# Mutating a minibinder against a Rieske 2Fe-2S domain-containing protein

The target was a Rieske 2Fe-2S domain-containing protein from Spongiibacteraceae, possibly a single domain of it.

Target sequence: MQLVIESDGKRELIETPELKPETSVQIDAFKKDLLVVKDASGEVYAIENYCPHAIQKLADGEVIGSMIKCKKHGAVFSLVDGRCIGNERIGNLNKYSVSEVDGAIIIKL

Starting minibinder: GGAGNNPPLTAAQRVHIARALRRAVESMPQARRQGKAEEYDRILQRMMQAVLDQDFARFLRLEQRAIDLLQ

The predicted pose of the binder on its target:
């Protein structure tokens, strides 16, 4: 899987194994700790690798359909709109723009 | 059905849910233009809750309600 991470007009090219549905990979780029997640349908999302609720990396969490479950307290977030399901008091996921061009996944920070 | 009695969602059900939720979220601007944003968002939240409850039948009914609201 070819990733192009863009930040402030700069590009970083990263290769990873192809993600299986409902899995994720942690990426360090431009001093950001990113999580790249593939949902059950094959859609790819890029988020900051921290739970909005607690000091916990989301990479340790389970991906289910289009949702990700934080390991520490079990909070569940929608990858589609970033919201914590069932608890509006918890902040949203920090999502980054994702697009696909010529087989490469473009993530804009 | 009750939330505690539902079996785990199948892979096919999770694929449907992922696609349906994306379509539903992408239709929020249309709901806003029609002055139905609050009602539409309540349906969307209930769809997400049905996933947590592993209640695929309820998810499908709510999906249809969301479609019908914007006809």
């Amino acid at each position: 899987m070819q990733l192009v991470i863009e930040s402030d007009g700069k590009r970083e090219l990263i290769e990873t194994p192809e993600l299986k549905p409902e899995t994720s990979v942690q990426i360090d780029a431009f001093k950001k700790d990113l999580l790249v997640v593939k949902d059950a349908s094959g859609e790819v999302y890029a988020i900051e690798n921290y739970c909005p609720h607690a000091i916990q990396k989301l990479a340790d969490g389970e991906v289910i359909g289009s949702m990700i479950k934080c390991k520490k307290h079990g909070a569940v977030f929608s990858l589609v709109d970033g919201r914590c399901i069932g608890n509006e008091r918890i902040g949203n996921l920090n999502k980054y723009s994702v697009s696909e061009v010529d087989g490469a996944i473009i993530i804009k920070l | 059905g009750g939330a505690g009695n539902n079996p785990p969602l199948t892979a096919a059900q999770r694929v449907h849910i992922a696609r349906a939720l994306r379509r539903a979220v992408e239709s929020m601007p249309q709901a806003r233009r029609q002055g139905k944003a609050e009602e539409y968002d309540r349906i969307l939240q209930r769809m997400m809750q049905a996933v947590l409850d592993q209640d695929f039948a309820r998810f499908l009914r709510l999906e249809q309600r969301a479609i019908d609201l914007l006809q």

All structures and changes in binding described here were computational predictions, and none was checked by experiment.

## Trial 1: Arg22→Val

Arg22→Val, in the binder's first helix, underperformed the starting design by a wide margin in silico. Arginine had formed a salt bridge with target Glu43, hydrogen-bonded to Ser41 and rested against Val80. Valine only grazed target Tyr45 and Val80, and was probably too short and nonpolar for this partly acidic surface.

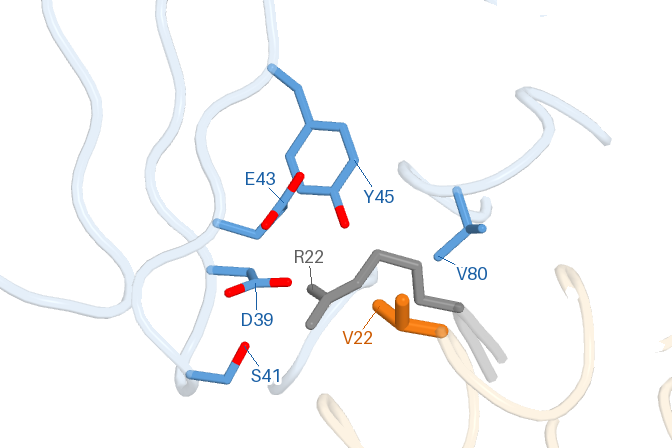
Arg22→Val near target Ser41, Glu43 and Val80, with the old side chain gray, the new one orange and target residues blue. Only one of the repeated predictions is pictured each time, with dashes for its possible hydrogen bonds; the text counts only contacts that most of the models share.

## Trial 2: Arg14→His

With Arg14→His, also in the first helix, the binder greatly underperformed in silico. Arginine had lain against target Glu22 in a salt bridge, which a shorter, mostly neutral histidine would struggle to replace. The variant could not be placed reliably on the target.

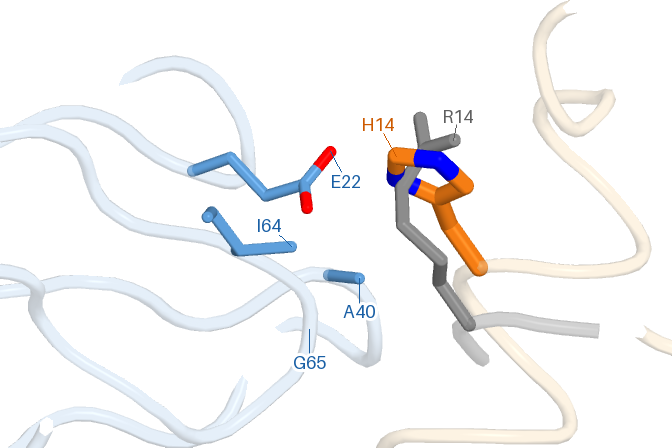
Arg14→His near target Glu22 and Ala40.

## Trial 3: Arg22→Ile/Leu44→Trp/Leu52→Ile

Arg22→Ile/Leu44→Trp/Leu52→Ile also underperformed badly in silico. Besides removing Arg22's charge, it altered two second-helix leucines: Leu44 had skimmed target Asp81 and Arg83, and Leu52 had packed against Val76. No dependable binding arrangement emerged, and no single mutation could be blamed.

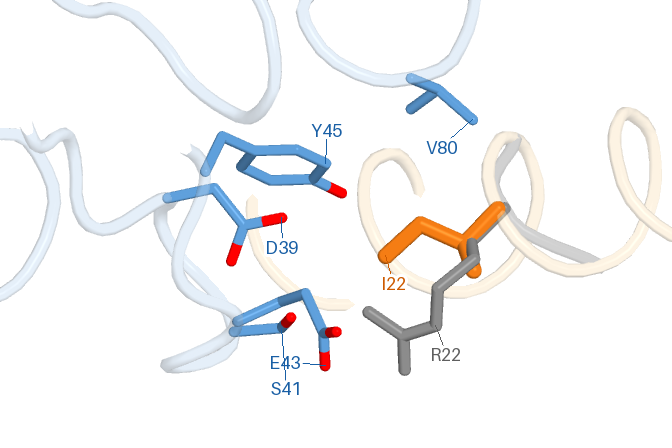
Arg22→Ile near target Ser41 and Glu43, with the variant overlaid on the earlier design's pose.

## Trial 4: Leu21→Glu

Leu21→Glu, in the first helix, outperformed the starting design in silico and was kept. Leucine had scarcely reached target Ser66 and Val80, whereas glutamate hydrogen-bonded to Ser66 and Ser78 and lay against Val80. Binder Ala18 also met target Ser66, while binder Met48 left target Ser78. Pairing a carboxylate with serine hydroxyls apparently outweighed repulsion from nearby target Asp81.

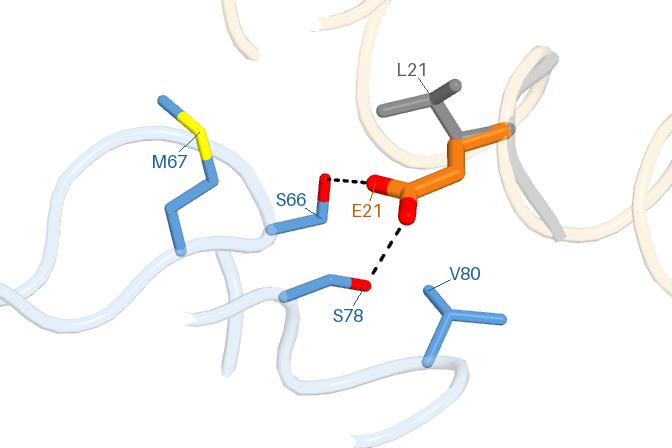
Leu21→Glu near target Ser66, Ser78 and Val80.

## Trial 5: Gln45→Leu

Gln45→Leu, in the second helix, underperformed the best design so far in silico. Glutamine had only brushed target Arg83, and leucine packed against it. The added contact did not explain the setback.

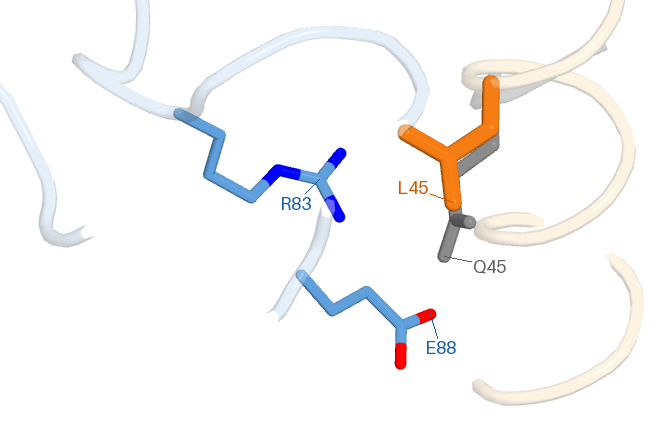
Gln45→Leu near target Arg83 and Glu88.

## Trial 6: Val25→Ala

In silico, the first-helix mutation Val25→Ala underperformed. Valine had covered target Val80 and Asp81, but alanine reached only Val80. Binder Glu21 also lost its hold on target Ser78 and Val80, and binder Val15 left target Ala40, suggesting that valine's bulk helped seat the helix.

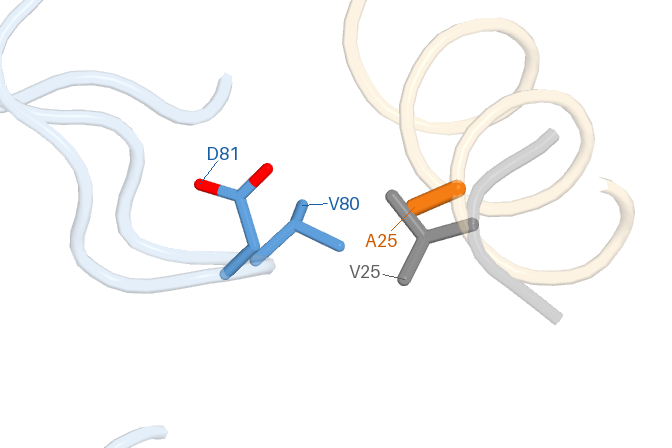
Val25→Ala near target Val80 and Asp81.

## Trial 7: Val15→Tyr/Ile17→Leu/Arg22→Asn

Val15→Tyr/Ile17→Leu/Arg22→Asn, all in the first helix, underperformed heavily in silico. Val15 had sat against target Ala40 and Ser41, Ile17 had grazed Ser66, and Arg22 had by now formed salt bridges with Asp39 and Glu43. The variant's position on the target was uncertain. Losing the charge may have contributed, but the mutations' effects could not be separated.

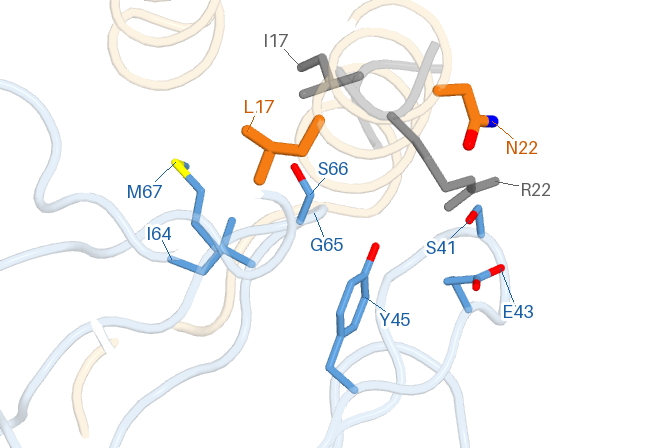
Arg22→Asn and Ile17→Leu near target Ser41, Glu43 and Ser66, with the variant overlaid on the earlier design's pose.

## Trial 8: Met48→Val

Met48→Val, in the second helix, outperformed the best design so far in silico and was carried forward with Glu21. Methionine had contacted target Met67 and Ile85; valine met Val76 and Ile85, and the binder shifted. Binder Ala18 settled against target Ala40 and Gly65, while binder Val15 left Ala40. Binder Glu21 traded target Ser78 and Val80 for a hydrogen bond to the Ser66 backbone. The compact side chain may have allowed a better fit on this hydrophobic patch.

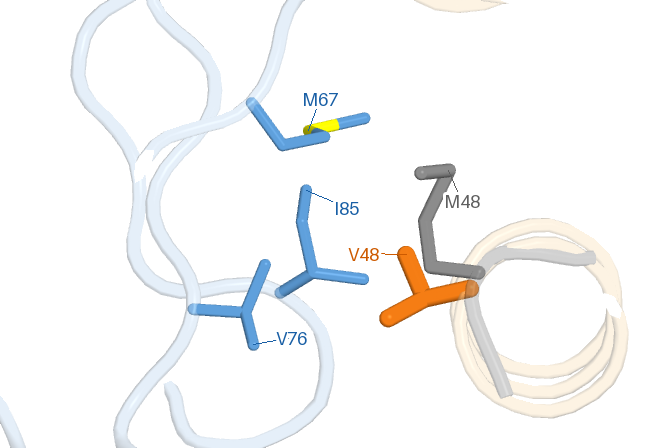
Met48→Val near target Met67, Val76 and Ile85, with the old binder overlaid on the new pose.

## Trial 9: Val48→Tyr

Val48→Tyr underperformed sharply in silico. Tyrosine kept target Ile85 and hydrogen-bonded to Ser78 and Asp81, but gave up Val76. Binder Ala18 left target Ala40 and Gly65, and binder Glu21 lost its bond to the target's backbone. The large ring seemingly undid the fit that valine had allowed.

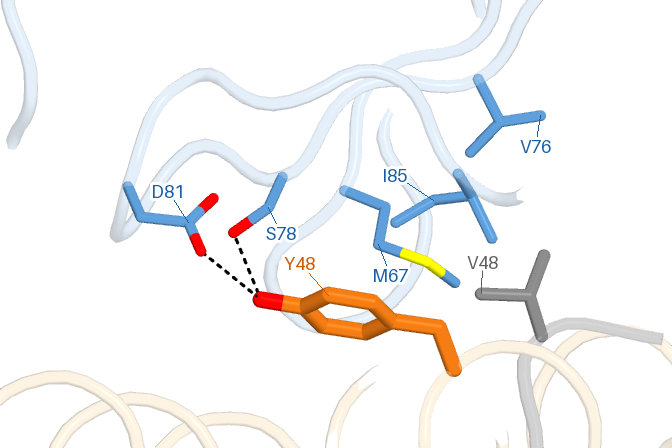
Val48→Tyr near target Val76, Ser78, Asp81 and Ile85.

## Trial 10: Arg14→Trp/Glu21→Arg/Glu26→Asn

In silico, the first-helix combination Arg14→Trp/Glu21→Arg/Glu26→Asn greatly underperformed, and its placement was unreliable. It removed the arginine paired with target Glu22 and reversed the charge of the glutamate bonded to target Ser66. Binder Glu26 had hardly touched target Val80. Either of the first two changes could have been costly, but neither was tested alone.

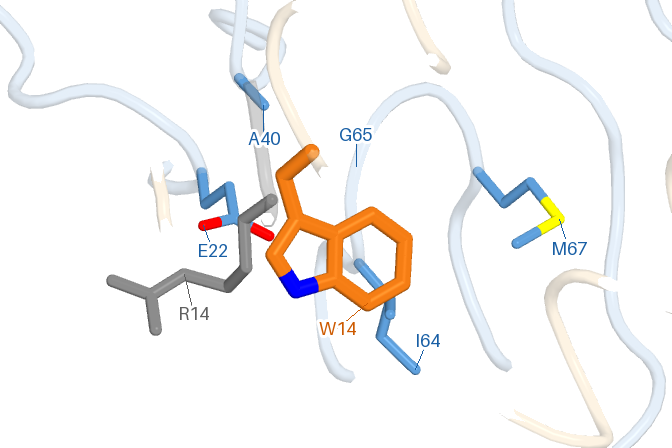
Arg14→Trp near target Glu22 and Ala40.

## Trial 11: Val51→Thr

Val51→Thr, in the second helix, roughly matched the best design so far in silico and was not kept. The similarly shaped but more polar threonine packed against target Ile64, which valine had only skimmed. Binder Gln45 and Val48 gained contact with target Ile85 and Met67, respectively, perhaps offsetting binder Ala18's loss of target Ala40 and Ser66.

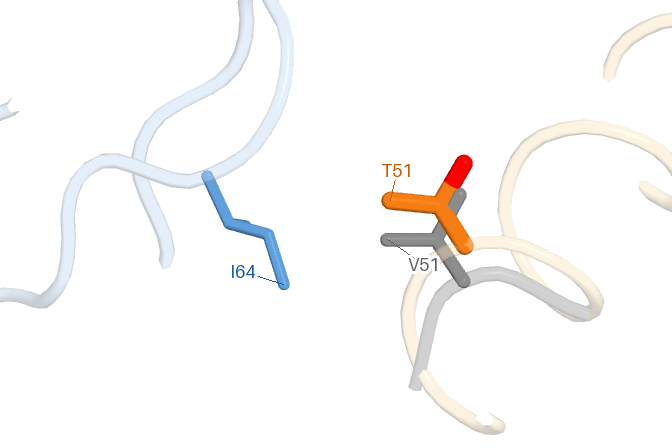
Val51→Thr beside target Ile64.

## Trial 12: Leu44→Tyr

The binder carrying Leu44→Tyr underperformed in silico. Tyrosine pressed against target Ile85, which leucine had only brushed, and binder Val48 and Val51 reached target Met67. However, Val48 lost target Val76 and binder Ala18 lost target Ala40, so the ring may have nudged both helices.

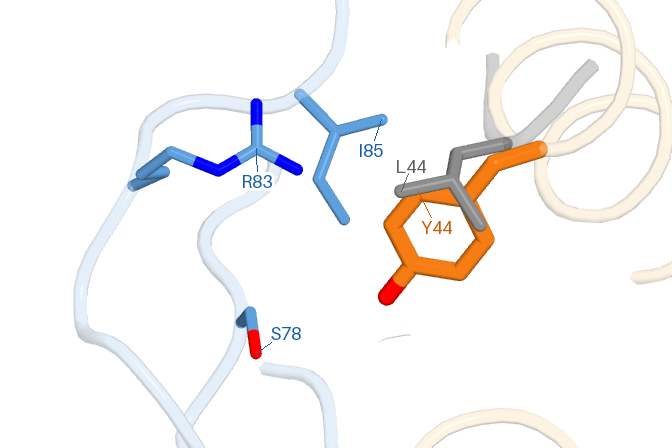
Leu44→Tyr near target Arg83 and Ile85.

## Trial 13: Arg22→Lys/Tyr40→Val/Gln45→Leu

Arg22→Lys/Tyr40→Val/Gln45→Leu outperformed the best design so far in silico, and all three mutations were kept. Lysine retained a positive charge and contact with target Val80, but lost the Asp39 salt bridge and Ser41 hydrogen bond. Neither residue at second-helix position 40 touched the target consistently. Leu45 lay on hydrophobic target Val76 and Ile85, whereas glutamine had met Gly86. Binder Asp41 gained target Ile85 and Gly86, and binder Val25 gained target Ser78, although Ala18 and Val48 of the binder lost some packing.

No mutation could take sole credit. Gln45→Leu had underperformed alone when it faced target Arg83, so its value probably depended on the shifted pose or the accompanying mutations.

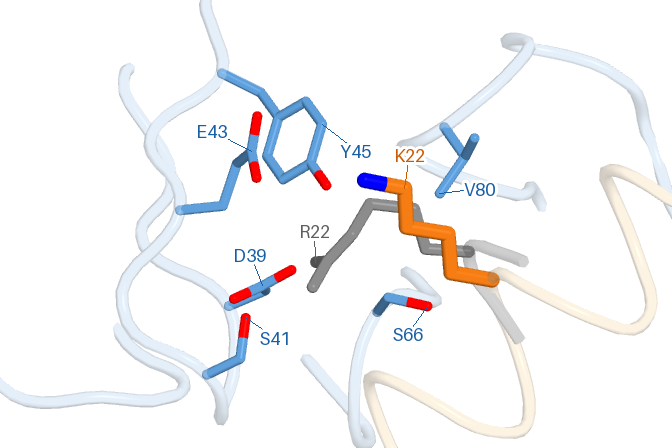
Arg22→Lys near target Asp39, Ser41 and Val80.

## Trial 14: Val25→His

Val25→His underperformed the best design so far by a large margin in silico. Histidine kept valine's contacts with target Ser78, Val80 and Asp81, and added hydrogen bonds to Ser78 and Asp81. Yet binder Ala18 lost target Ala40 and its backbone hydrogen bond to Ser66, and binder Met28 left target Arg83. Together with the alanine result, this suggested that valine's size suited the site.

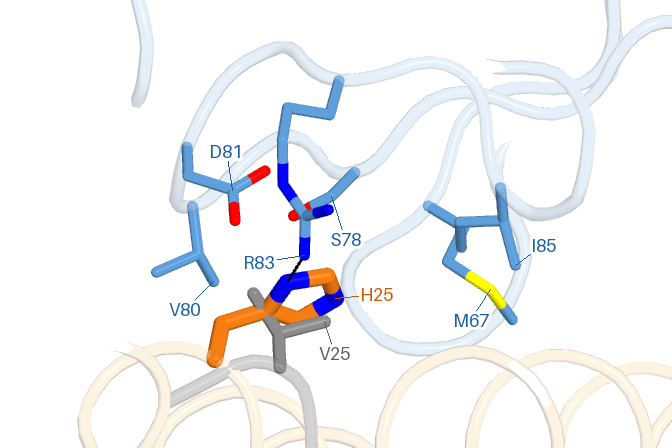
Val25→His near target Ser78, Val80 and Asp81.

## Trial 15: Leu44→Trp

In silico, Leu44→Trp underperformed severely. Tryptophan rested on target Ile85, as leucine now did, but the first helix's contacts rearranged. Despite some new packing, binder Val15, Ala18 and Val25 lost target Ser41, Ala40 and Ser78, respectively. As with tyrosine, aromatic bulk here seemed to disturb distant contacts.

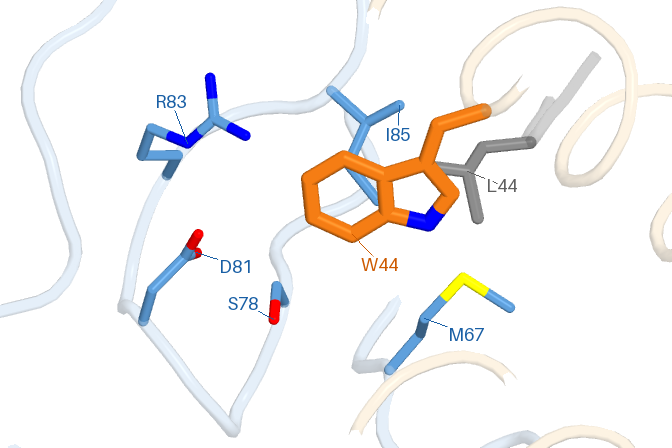
Leu44→Trp near target Ser78, Arg83 and Ile85.

## Trial 16: Glu21→Asp

Glu21→Asp kept the charge but underperformed in silico. Aspartate still touched target Met67 and bonded to the Ser66 backbone, but lost the hydrogen bond to that serine's side chain. Binder Ala18 moved from target Ala40 to Asp39 and lost its own bond to Ser66. Glutamate's extra methylene probably supplied the necessary reach.

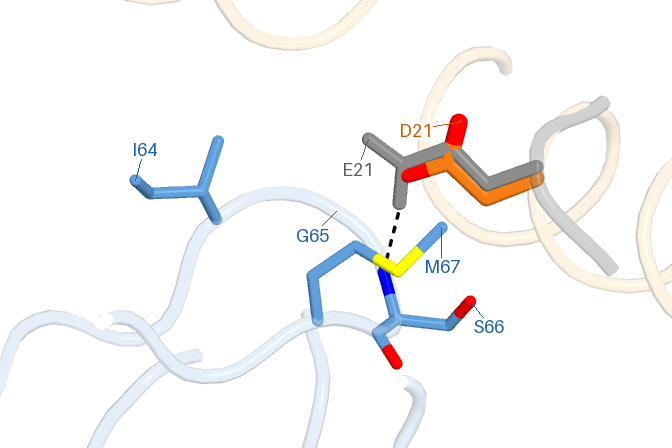
Glu21→Asp near target Ser66 and Met67.

## The final design and what the target favored

The best design came from trial 13. It carried Leu21→Glu/Arg22→Lys/Tyr40→Val/Gln45→Leu/Met48→Val and far outperformed the starting design in silico, with a confidently predicted interface.

Final sequence: GGAGNNPPLTAAQRVHIARAEKRAVESMPQARRQGKAEEVDRILLRMVQAVLDQDFARFLRLEQRAIDLLQ

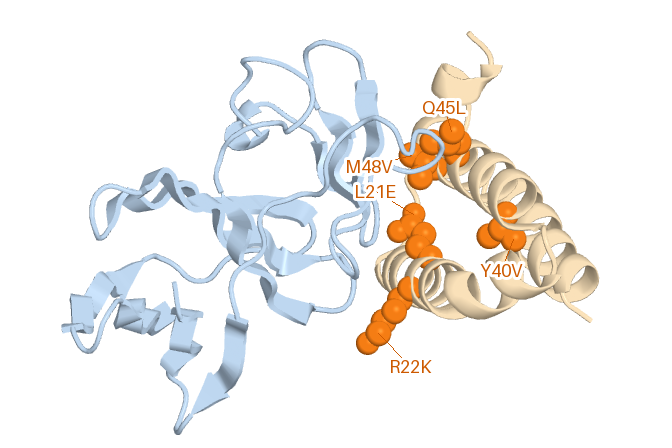
The final complex, with the target pale blue, the binder pale orange and side chains that differ from the start as orange spheres.

On the binder's first helix, the predictions favored Arg14 paired with target Glu22, and glutamate at 21 hydrogen-bonding to target Ser66. Small Ala18 lay against target Ala40 and Gly65, and its contacts often slipped in underperforming variants. Binder position 22 appeared to suit a long, positively charged side chain, although the final lysine made no salt bridge. At position 25, valine was preferred over smaller alanine or larger histidine against target Ser78, Val80 and Asp81.

On the second helix, the predictions favored aliphatic side chains. Binder Leu44, Leu45, Val48, Val51 and Leu52 covered target Ile64, Met67, Val76 and Ile85, with Leu45 favored only in combination and threonine tolerated at 51. Beside them, binder Asp41 formed a salt bridge with target Arg83.

The predictions argued against replacing binder Arg14, putting short neutral residues at 22, shortening Glu21, or placing rings at 25, 44 or 48. Extra local contacts did not pay when the rest of the interface lost its fit.